# Redesigning a nanobody against a Sediminibacterium lipocalin-like protein

The nanobody covers a surface of the Sediminibacterium lipocalin-like protein where strands bearing tryptophan, leucine and glutamate meet a loop with two methionines and a proline.

Target sequence: MRKEIYIICSLLISLTYSLESKSQQIQSERKLITGTWVSTEGDWTFTFENDSICKEFLVKKLQGKYLYKITSANSYCGKLSQVDVNDKTISYLQLNNVETKEITCYENNGVSKTTLSITEYMMPEAALFKRKLISKKGK

Starting nanobody: QVQLQESGGGLVQAGGSLRLSCAASGSGFSEYTMGWYRQAPGKQRELVAVIYKSYTNYADSVKGRFTISRDNAKNTVYLQMDSLRPEDTAVYYCNAKRPFYAGRNYWGQGTQVTVSS

Predicted starting complex, target first:
């Protein structure tokens, strides 16, 4: 009698633990992406603020304002990419243009305290960014 | 500053073929990523094919049946559509954008493709 209860509880604990790990990964990536990022190859800049706002600059000129999300494989960008919706290693940066309502999907290749790597959906090359350090001397 | 005009749509029976053309005007055509999108009634617009320089890519639903190409001398991008199915019925749109940036998209007015069974 009690063995069946332990087996069911163990299965439920394992399932719950797996779901929490995926949610924690996305939350960590959201925290890490916050800030200002400058491409290693040019004057392409993204800013991410308030868990929702992204601005894109090219040569210091504002190119667009977006609502952004970090999403899993089971998402608009994941389905557009036709990946396994259960793949827990994949995440996307989704940008919804606030003016045009157009959506841009980037594969999130990785984000750390210092680096960001993304690949535009269906394109062959990753873009690399470094986090912009805030200068304290300029106030 | 990029203007796009599609042509070549029409009515075709299942199993048939159509070739879509998109004439572009404006500067810098060879530097743009060009694409074909489609929108069926009641559905969201979806990417069908993309071309950037010699690189091409396709949605899984059209791989092996559709071929994107470009002629930079004529500022024109093409979509050859073979083995057409009723599910391919949609308005097809030409798209241009600068590669990699989220930036501005330029769109044509669209051309209707109807595939009868």
């Amino acid at each position: 009698m009690r063995k069946e209860i332990y087996i069911i509880c163990s299965l439920l604990i394992s399932l719950t633990y797996s779901l929490e790990s995926k949610s924690q990964q996305i939350q960590s990536e959201r925290k890490l992406i916050t800030g200002t990022w400058v491409s290693t190859e040019g004057d392409w800049t993204f800013t991410f603020e308030n868990d929702s706002i992204c601005k894109e600059f090219l040569v210091k000129k504002l190119q667009g304002k977006y609502l952004y999300k970090i999403t899993s494989a089971n998402s608009y960008c994941g389905k557009l990419s036709q990946v396994d919706v259960n793949d827990k290693t994949i995440s996307y940066l989704q940008l919804n243009n606030v003016e045009t309502k157009e959506i841009t999907c980037y594969e999130n290749n990785g984000v750390s305290k210092t680096t960001l790597s993304i690949t535009e959906y269906m394109m062959p090359e990753a873009a690399l960014f470094k986090r912009k350090l805030i200068s304290k001397k300029g106030k | 500053q990029v203007q796009l005009q599609e042509s070549g749509g029409g009515l075709v029976q299942a199993g048939g073929s159509l070739r879509l053309s998109c004439a572009a005007s404006g500067s810098g055509f060879s530097e743009y990523t060009m694409g074909w999108y489609r929108q069926a009634p009641g559905k969201q617009r979806e990417l069908v094919a993309v071309i950037y320089k010699s690189y091409t890519n396709y949605a899984d639903s059209v791989k092996g049946r559709f071929t994107i190409s470009r002629d930079n001398a004529k500022n024109t991008v093409y979509l050859q559509m073979d083995s057409l199915r009723p599910e391919d019925t949609a308005v097809y749109y030409c798209n241009a954008k600068r590669p990699f940036y989220a930036g501005r998209n330029y769109w044509g007015q669209g051309t209707q493709v109807t595939v009868s069974s």

Initially, the binder's CDR2 rests on target Met122, Met123 and Pro124, while CDR3 reaches Trp44 and Leu58. Numbering is sequential along each chain. All structures and outcomes here are computed, not measured.

## Tyrosine 101 to asparagine, alanine 102 to serine

Binder Tyr101 lies against target Trp44 and Leu58. Ala102 touches target Tyr66 and Thr104, and its backbone hydrogen-bonds to Glu56 and Tyr106. The predicted binding verdict for replacing both: improved.

The pose shifts. Asn101 hydrogen-bonds to the target's Glu125 backbone and touches Ala127, Ser102 makes only glancing contacts, and binder Gln44 reaches target Glu102 and Ile103. The gain may come from this reseating. The variant becomes the working design.

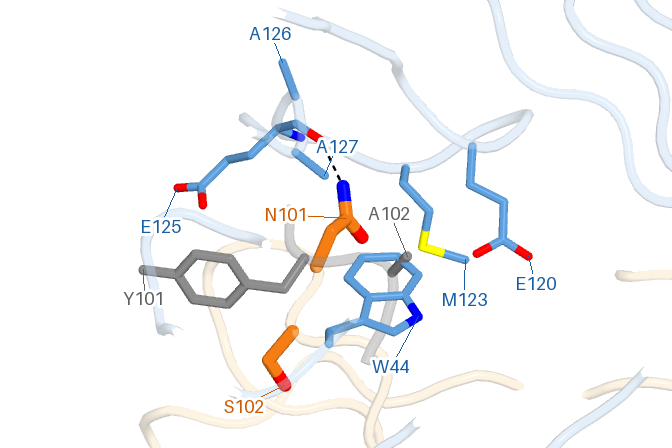
Tyrosine 101 to asparagine and alanine 102 to serine, overlaid in the new pose, with old side chains gray, new ones orange, and target residues including Trp44 and Glu125 blue. Only one of the repeated predictions is pictured each time, with dashes for its possible hydrogen bonds; the text follows the consensus of the predictions, so the two can differ.

## Valine 50 to isoleucine, arginine 104 to tyrosine

Binder Val50 now touches target Met123, while Arg104 pairs with target Asp43 and rests on Leu58. The binder with both changes is a weaker predicted hit than the working design.

Ile50 and Tyr104 keep the nonpolar contacts, so the missing salt bridge is a plausible cost, though isoleucine's bulk may contribute.

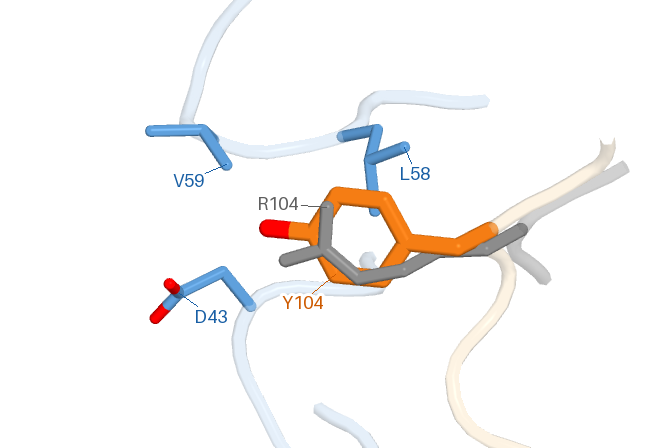
Arginine 104 to tyrosine beside target Asp43, Leu58 and Val59.

## Valine 50 to tyrosine, phenylalanine 100 to histidine

Binder Val50 and Phe100 contact target Met123 and Glu125, respectively. Computed for these changes: much weaker binding.

No reliable pose emerges. Tyrosine may be too large for valine's place, but its effect cannot be separated from histidine's.

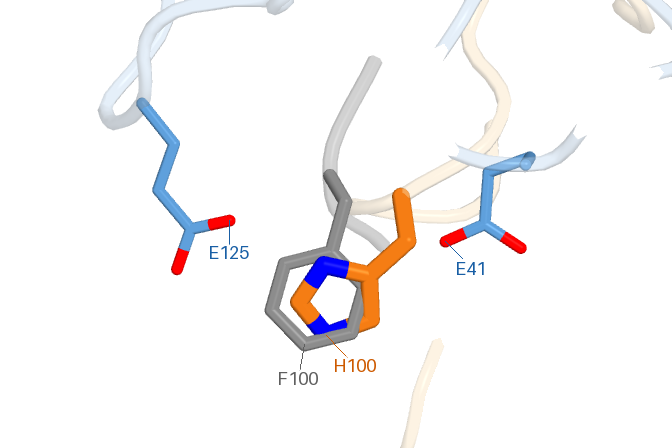
Phenylalanine 100 to histidine, overlaid on the earlier pose near target Glu41 and Glu125.

## Phenylalanine 100 to aspartate, glycine 103 to isoleucine

In CDR3, Phe100 leans on target Glu125, and Gly103 grazes target Trp44 and Leu58. With both replaced, predicted binding worsens.

Ile103 gains packing against Leu58, but Asp100 sits near target Glu41, and binder Gln44 loses its hydrogen bond to the target backbone. Repulsion between the two acids probably contributes.

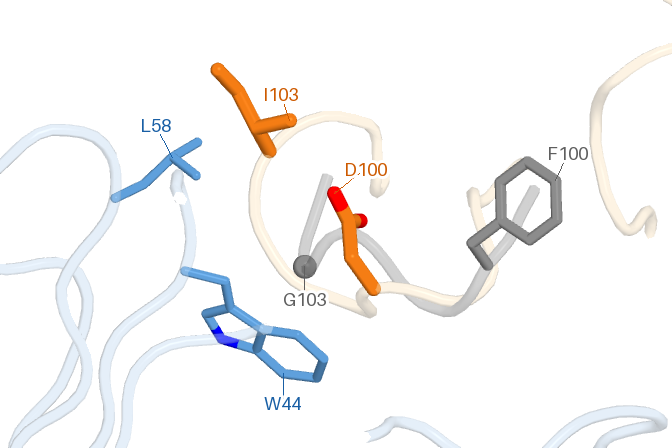
Phenylalanine 100 to aspartate and glycine 103 to isoleucine, overlaid in the new pose with target Trp44 and Leu58.

## Alanine 59 to proline, phenylalanine 100 to leucine

Binder Ala59, in CDR2, hardly reaches target Met122, while Phe100 contacts target Glu125. This variant is modelled as a stronger hit than the working design.

Pro59 settles against Met122, Leu100 covers target Pro124 and Glu125, and the binder's Asn101 backbone bonds to target Ser39. Better nonpolar fit along the target loop is a likely reason. Both changes carry forward.

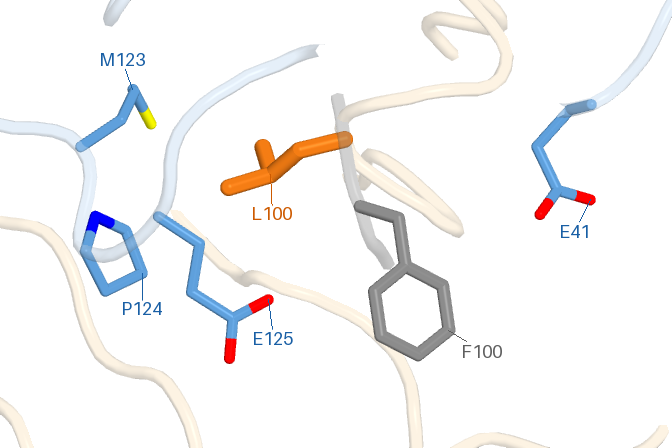
Phenylalanine 100 to leucine among target Glu41, Met123, Pro124 and Glu125.

## Valine 50 to phenylalanine, asparagine 101 to methionine

Binder Val50 touches both loop methionines. Asn101 hydrogen-bonds with target Ser39, Thr40 and Leu128 and contacts Glu41 and Ala127. Computed binding after the changes is far weaker.

The binder cannot be placed with confidence. An aromatic at 50 may again crowd the loop, and methionine cannot reproduce asparagine's side-chain hydrogen bonds.

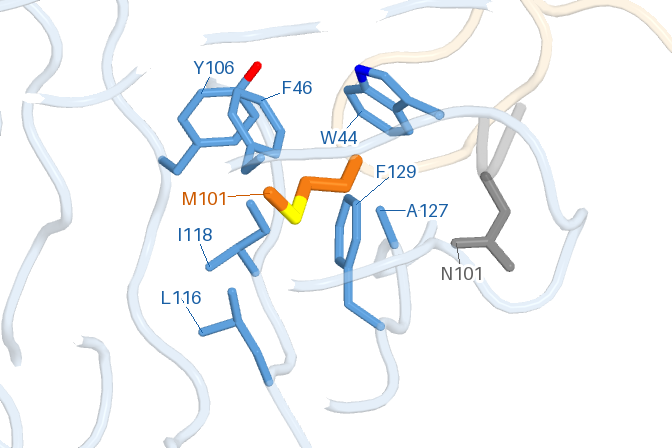
Asparagine 101 to methionine, overlaid on the earlier pose near target Trp44, Ala127 and Phe129.

## Tyrosine 55 to tryptophan, glycine 103 to arginine

Binder Tyr55, in CDR2, hydrogen-bonds to the target's Met122 backbone and lies on Met123 and Pro124. Gly103 skims target Trp44 and Leu58. The predicted verdict: binding worsens greatly.

Trp55 keeps the packing but loses the hydrogen bond. Arg103 gains contact with Trp44 and a salt bridge to target Glu56. Tyrosine's hydroxyl or glycine's flexibility may matter more than these additions.

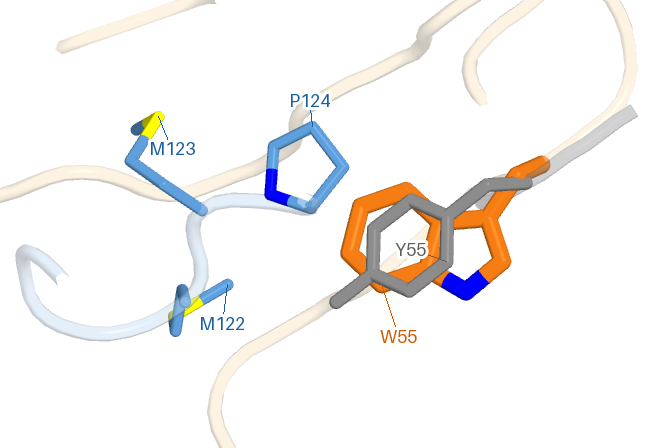
Tyrosine 55 to tryptophan against target Met122, Met123 and Pro124.

## Tyrosine 52 to lysine, glycine 103 to tyrosine

Binder Tyr52, in CDR2, rests on target Pro124, while Gly103 makes little contact. Changing both gives a far weaker predicted hit.

Lys52 still touches Pro124 and forms a salt bridge with target Glu125, and Tyr103 meets target Leu58. However, binder Leu100 leaves Glu125, and Asn101 loses its bonds to target Ser39 and Thr40, suggesting that CDR3 is displaced.

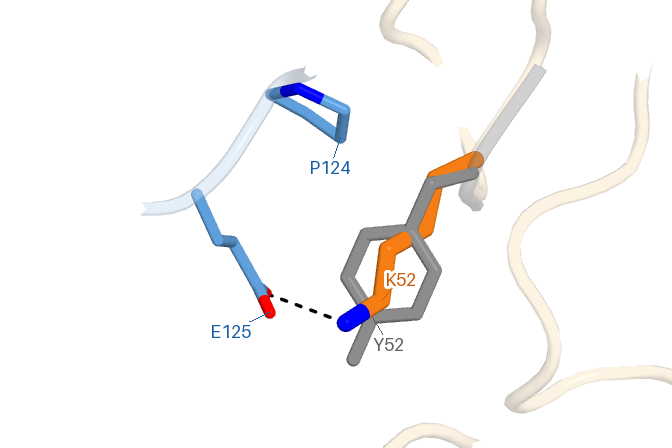
Tyrosine 52 to lysine beside target Pro124 and Glu125.

## Asparagine 57 to tyrosine, lysine 97 to asparagine

Asn57 in CDR2 touches target Met122, and Lys97 in CDR3 touches target Met123. Computed for this pair: much weaker binding.

The pose is too uncertain to read. A ring at 57 may crowd Met122, while asparagine at 97 gives up a long chain and a positive charge suited to this acidic neighborhood.

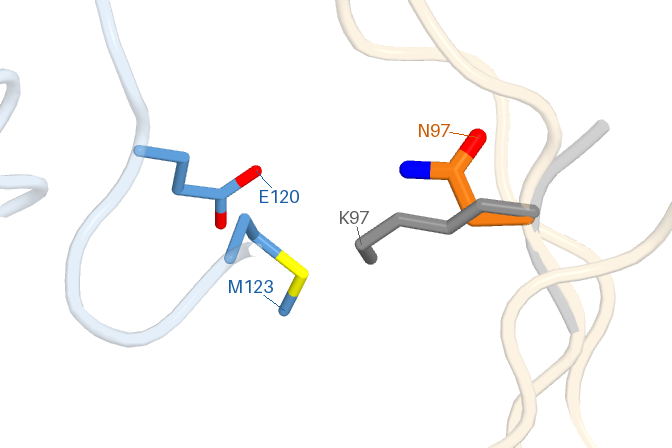
Lysine 97 to asparagine, overlaid on the earlier pose near target Glu120 and Met123.

## Proline 59 to valine, arginine 104 to histidine

Binder Pro59 sits on target Met122. Arg104 touches target Leu58, now without the Asp43 salt bridge. With these changes, predicted binding holds about steady.

His104 keeps the Leu58 contact, while Val59 only brushes target Tyr121 and Met122. Binder Asn101 trades target Ser39 and Thr40 for the Ala126 backbone, perhaps offsetting the losses. The working design stays as it is.

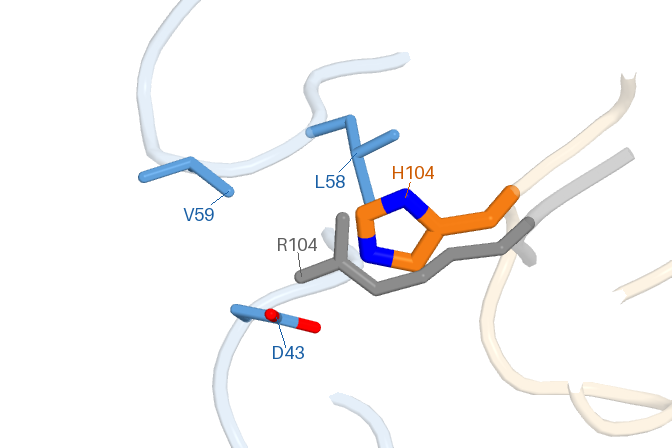
Arginine 104 to histidine beside target Asp43, Leu58 and Val59.

## Proline 59 to tyrosine, arginine 104 to tyrosine

Binder Pro59 and Arg104 again start on target Met122 and Leu58. The binder with two tyrosines is a stronger predicted hit.

Tyr59 reaches Leu80 in a target helix, Tyr104 stays on Leu58, and binder Asn101 again moves to the Ala126 backbone. Tyr104 also appeared in an earlier, weaker-ranked variant, but here it has no salt bridge to displace, and the new Leu80 packing may supply the gain. Both changes carry forward.

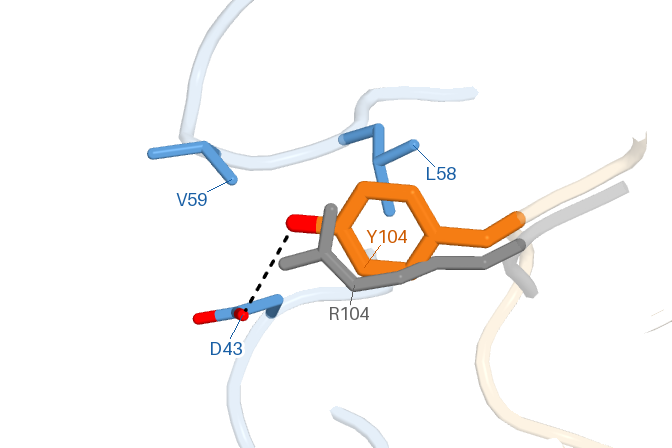
Arginine 104 to tyrosine with target Asp43, Leu58 and Val59.

## Tyrosine 55 to asparagine, glycine 103 to arginine

Binder Tyr55 spans target Met122 to Pro124, and Gly103 lightly touches target Trp44 and Leu58. Computed binding weakens sharply on replacing them.

There is no dependable pose. Asparagine is probably too short to replace tyrosine's packing and hydrogen bond, although Arg103 may also be responsible.

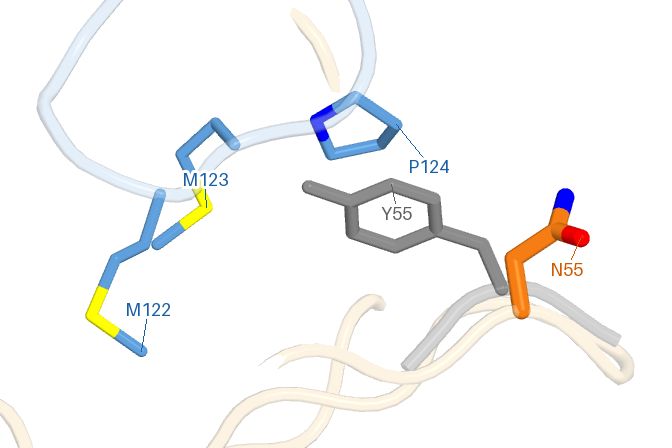
Tyrosine 55 to asparagine, overlaid on the earlier pose near target Met122, Met123 and Pro124.

## Tyrosine 55 to arginine, tyrosine 104 to phenylalanine

Binder Tyr55 holds the target's methionine loop, and Tyr104 lies on target Leu58. The modelled binding verdict: far worse.

Placement is again uncertain. Since phenylalanine preserves the ring at 104, losing Tyr55 is the likelier cause.

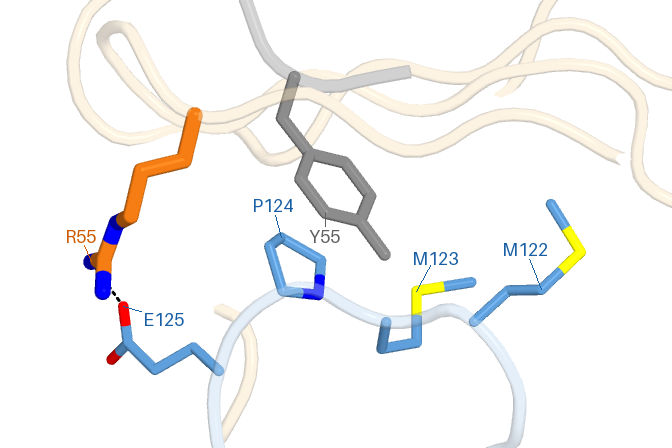
Tyrosine 55 to arginine beside target Met122 through Glu125.

## Tyrosine 52 to asparagine, tyrosine 104 to arginine

These binder tyrosines cover target Pro124 and Leu58, respectively. The variant is predicted to be a much weaker hit.

No trustworthy pose results. Earlier working designs carried Arg104, so suspicion falls on removing the ring at 52, a natural partner for proline.

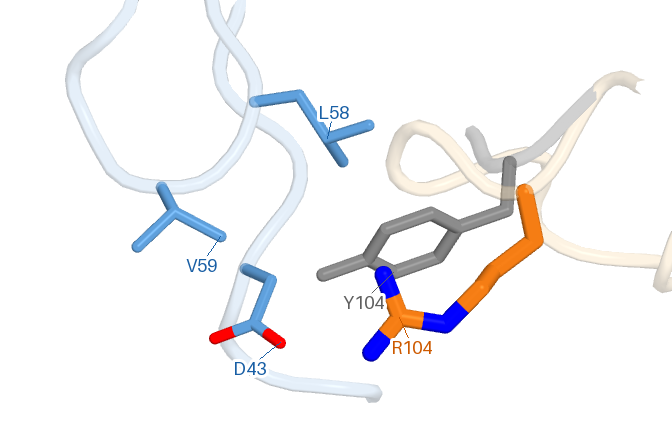
Tyrosine 104 to arginine, overlaid on the earlier pose near target Asp43, Leu58 and Val59.

## Serine 102 to proline, tyrosine 104 to glutamine

Binder Ser102 grazes target Trp44 and Leu58, and Tyr104 rests against Leu58. Computed for these changes: far weaker binding.

Pro102 meets target Trp44 and Tyr106, and Gln104 retains Leu58. Yet the binder's framework loses a hydrogen bond to target Lys101, a salt bridge to Glu102 and contact with Gln82. A stiffer CDR3 may tilt the whole binder.

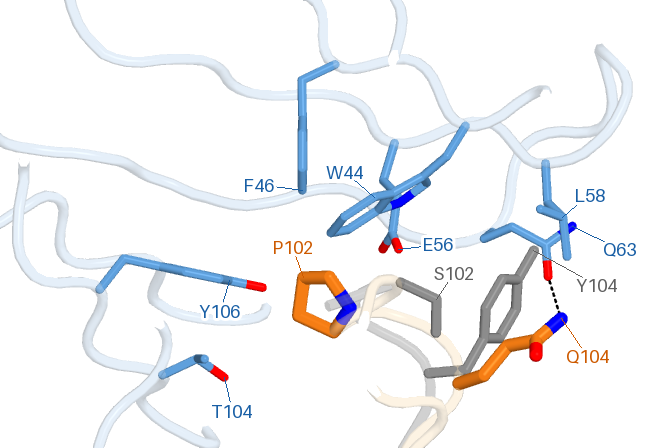
Serine 102 to proline and tyrosine 104 to glutamine, overlaid in the new pose with target Trp44, Leu58 and Tyr106.

## Threonine 33 to arginine, asparagine 101 to tyrosine

Thr33, in CDR1, scarcely contacts target Met123. Binder Asn101 bonds to the backbone of target Glu125 and Ala126 and touches Ala127. Predicted binding worsens greatly with both replaced.

The model finds no convincing pose. Restoring tyrosine probably sacrifices those bonds, and arginine may crowd Met123.

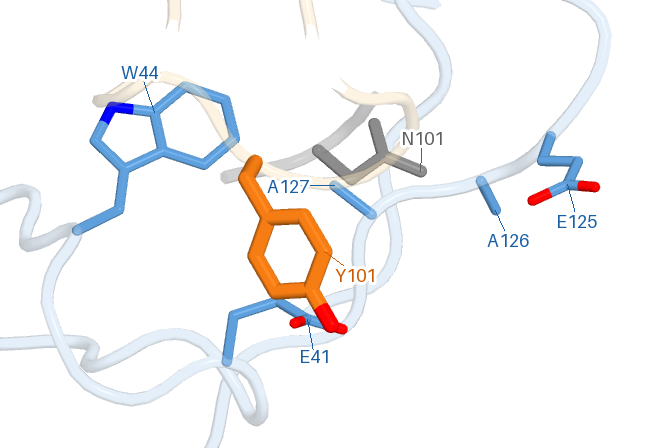
Asparagine 101 to tyrosine, overlaid on the earlier pose near target Glu125, Ala126 and Ala127.

## The final design and what this target wants

The best design carries Tyr59, Leu100, Asn101, Ser102 and Tyr104. It has a confidently modelled interface and far better predicted binding than the start.

Final nanobody: QVQLQESGGGLVQAGGSLRLSCAASGSGFSEYTMGWYRQAPGKQRELVAVIYKSYTNYYDSVKGRFTISRDNAKNTVYLQMDSLRPEDTAVYYCNAKRPLNSGYNYWGQGTQVTVSS

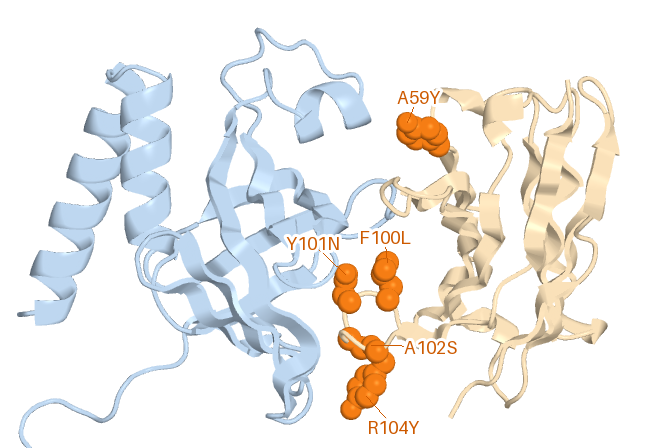
The final complex, with the target pale blue, the binder pale orange and changed side chains as orange spheres.

The predictions favor a close fit around target Met122 to Pro124. The binder supplies compact Val50, an aromatic ring at 52, the ring and hydroxyl of Tyr55, and nonpolar Leu100, supported by Leu47 and Asn57. Further out, Tyr59 and Tyr104 cover target leucines, though these positions appear more tolerant.

The favored polar contacts join binder Asn101 and Gln44 to target backbone, Asp60 to target Gln82, and positive Lys97 and Arg45 to target Glu120 and Glu102.

The predictions argue against aromatics at 50, replacing Tyr52, Tyr55 or Asn101, an acid at 100, proline at 102 and bulk at 103. Because every change came paired, these single-position preferences remain inferences.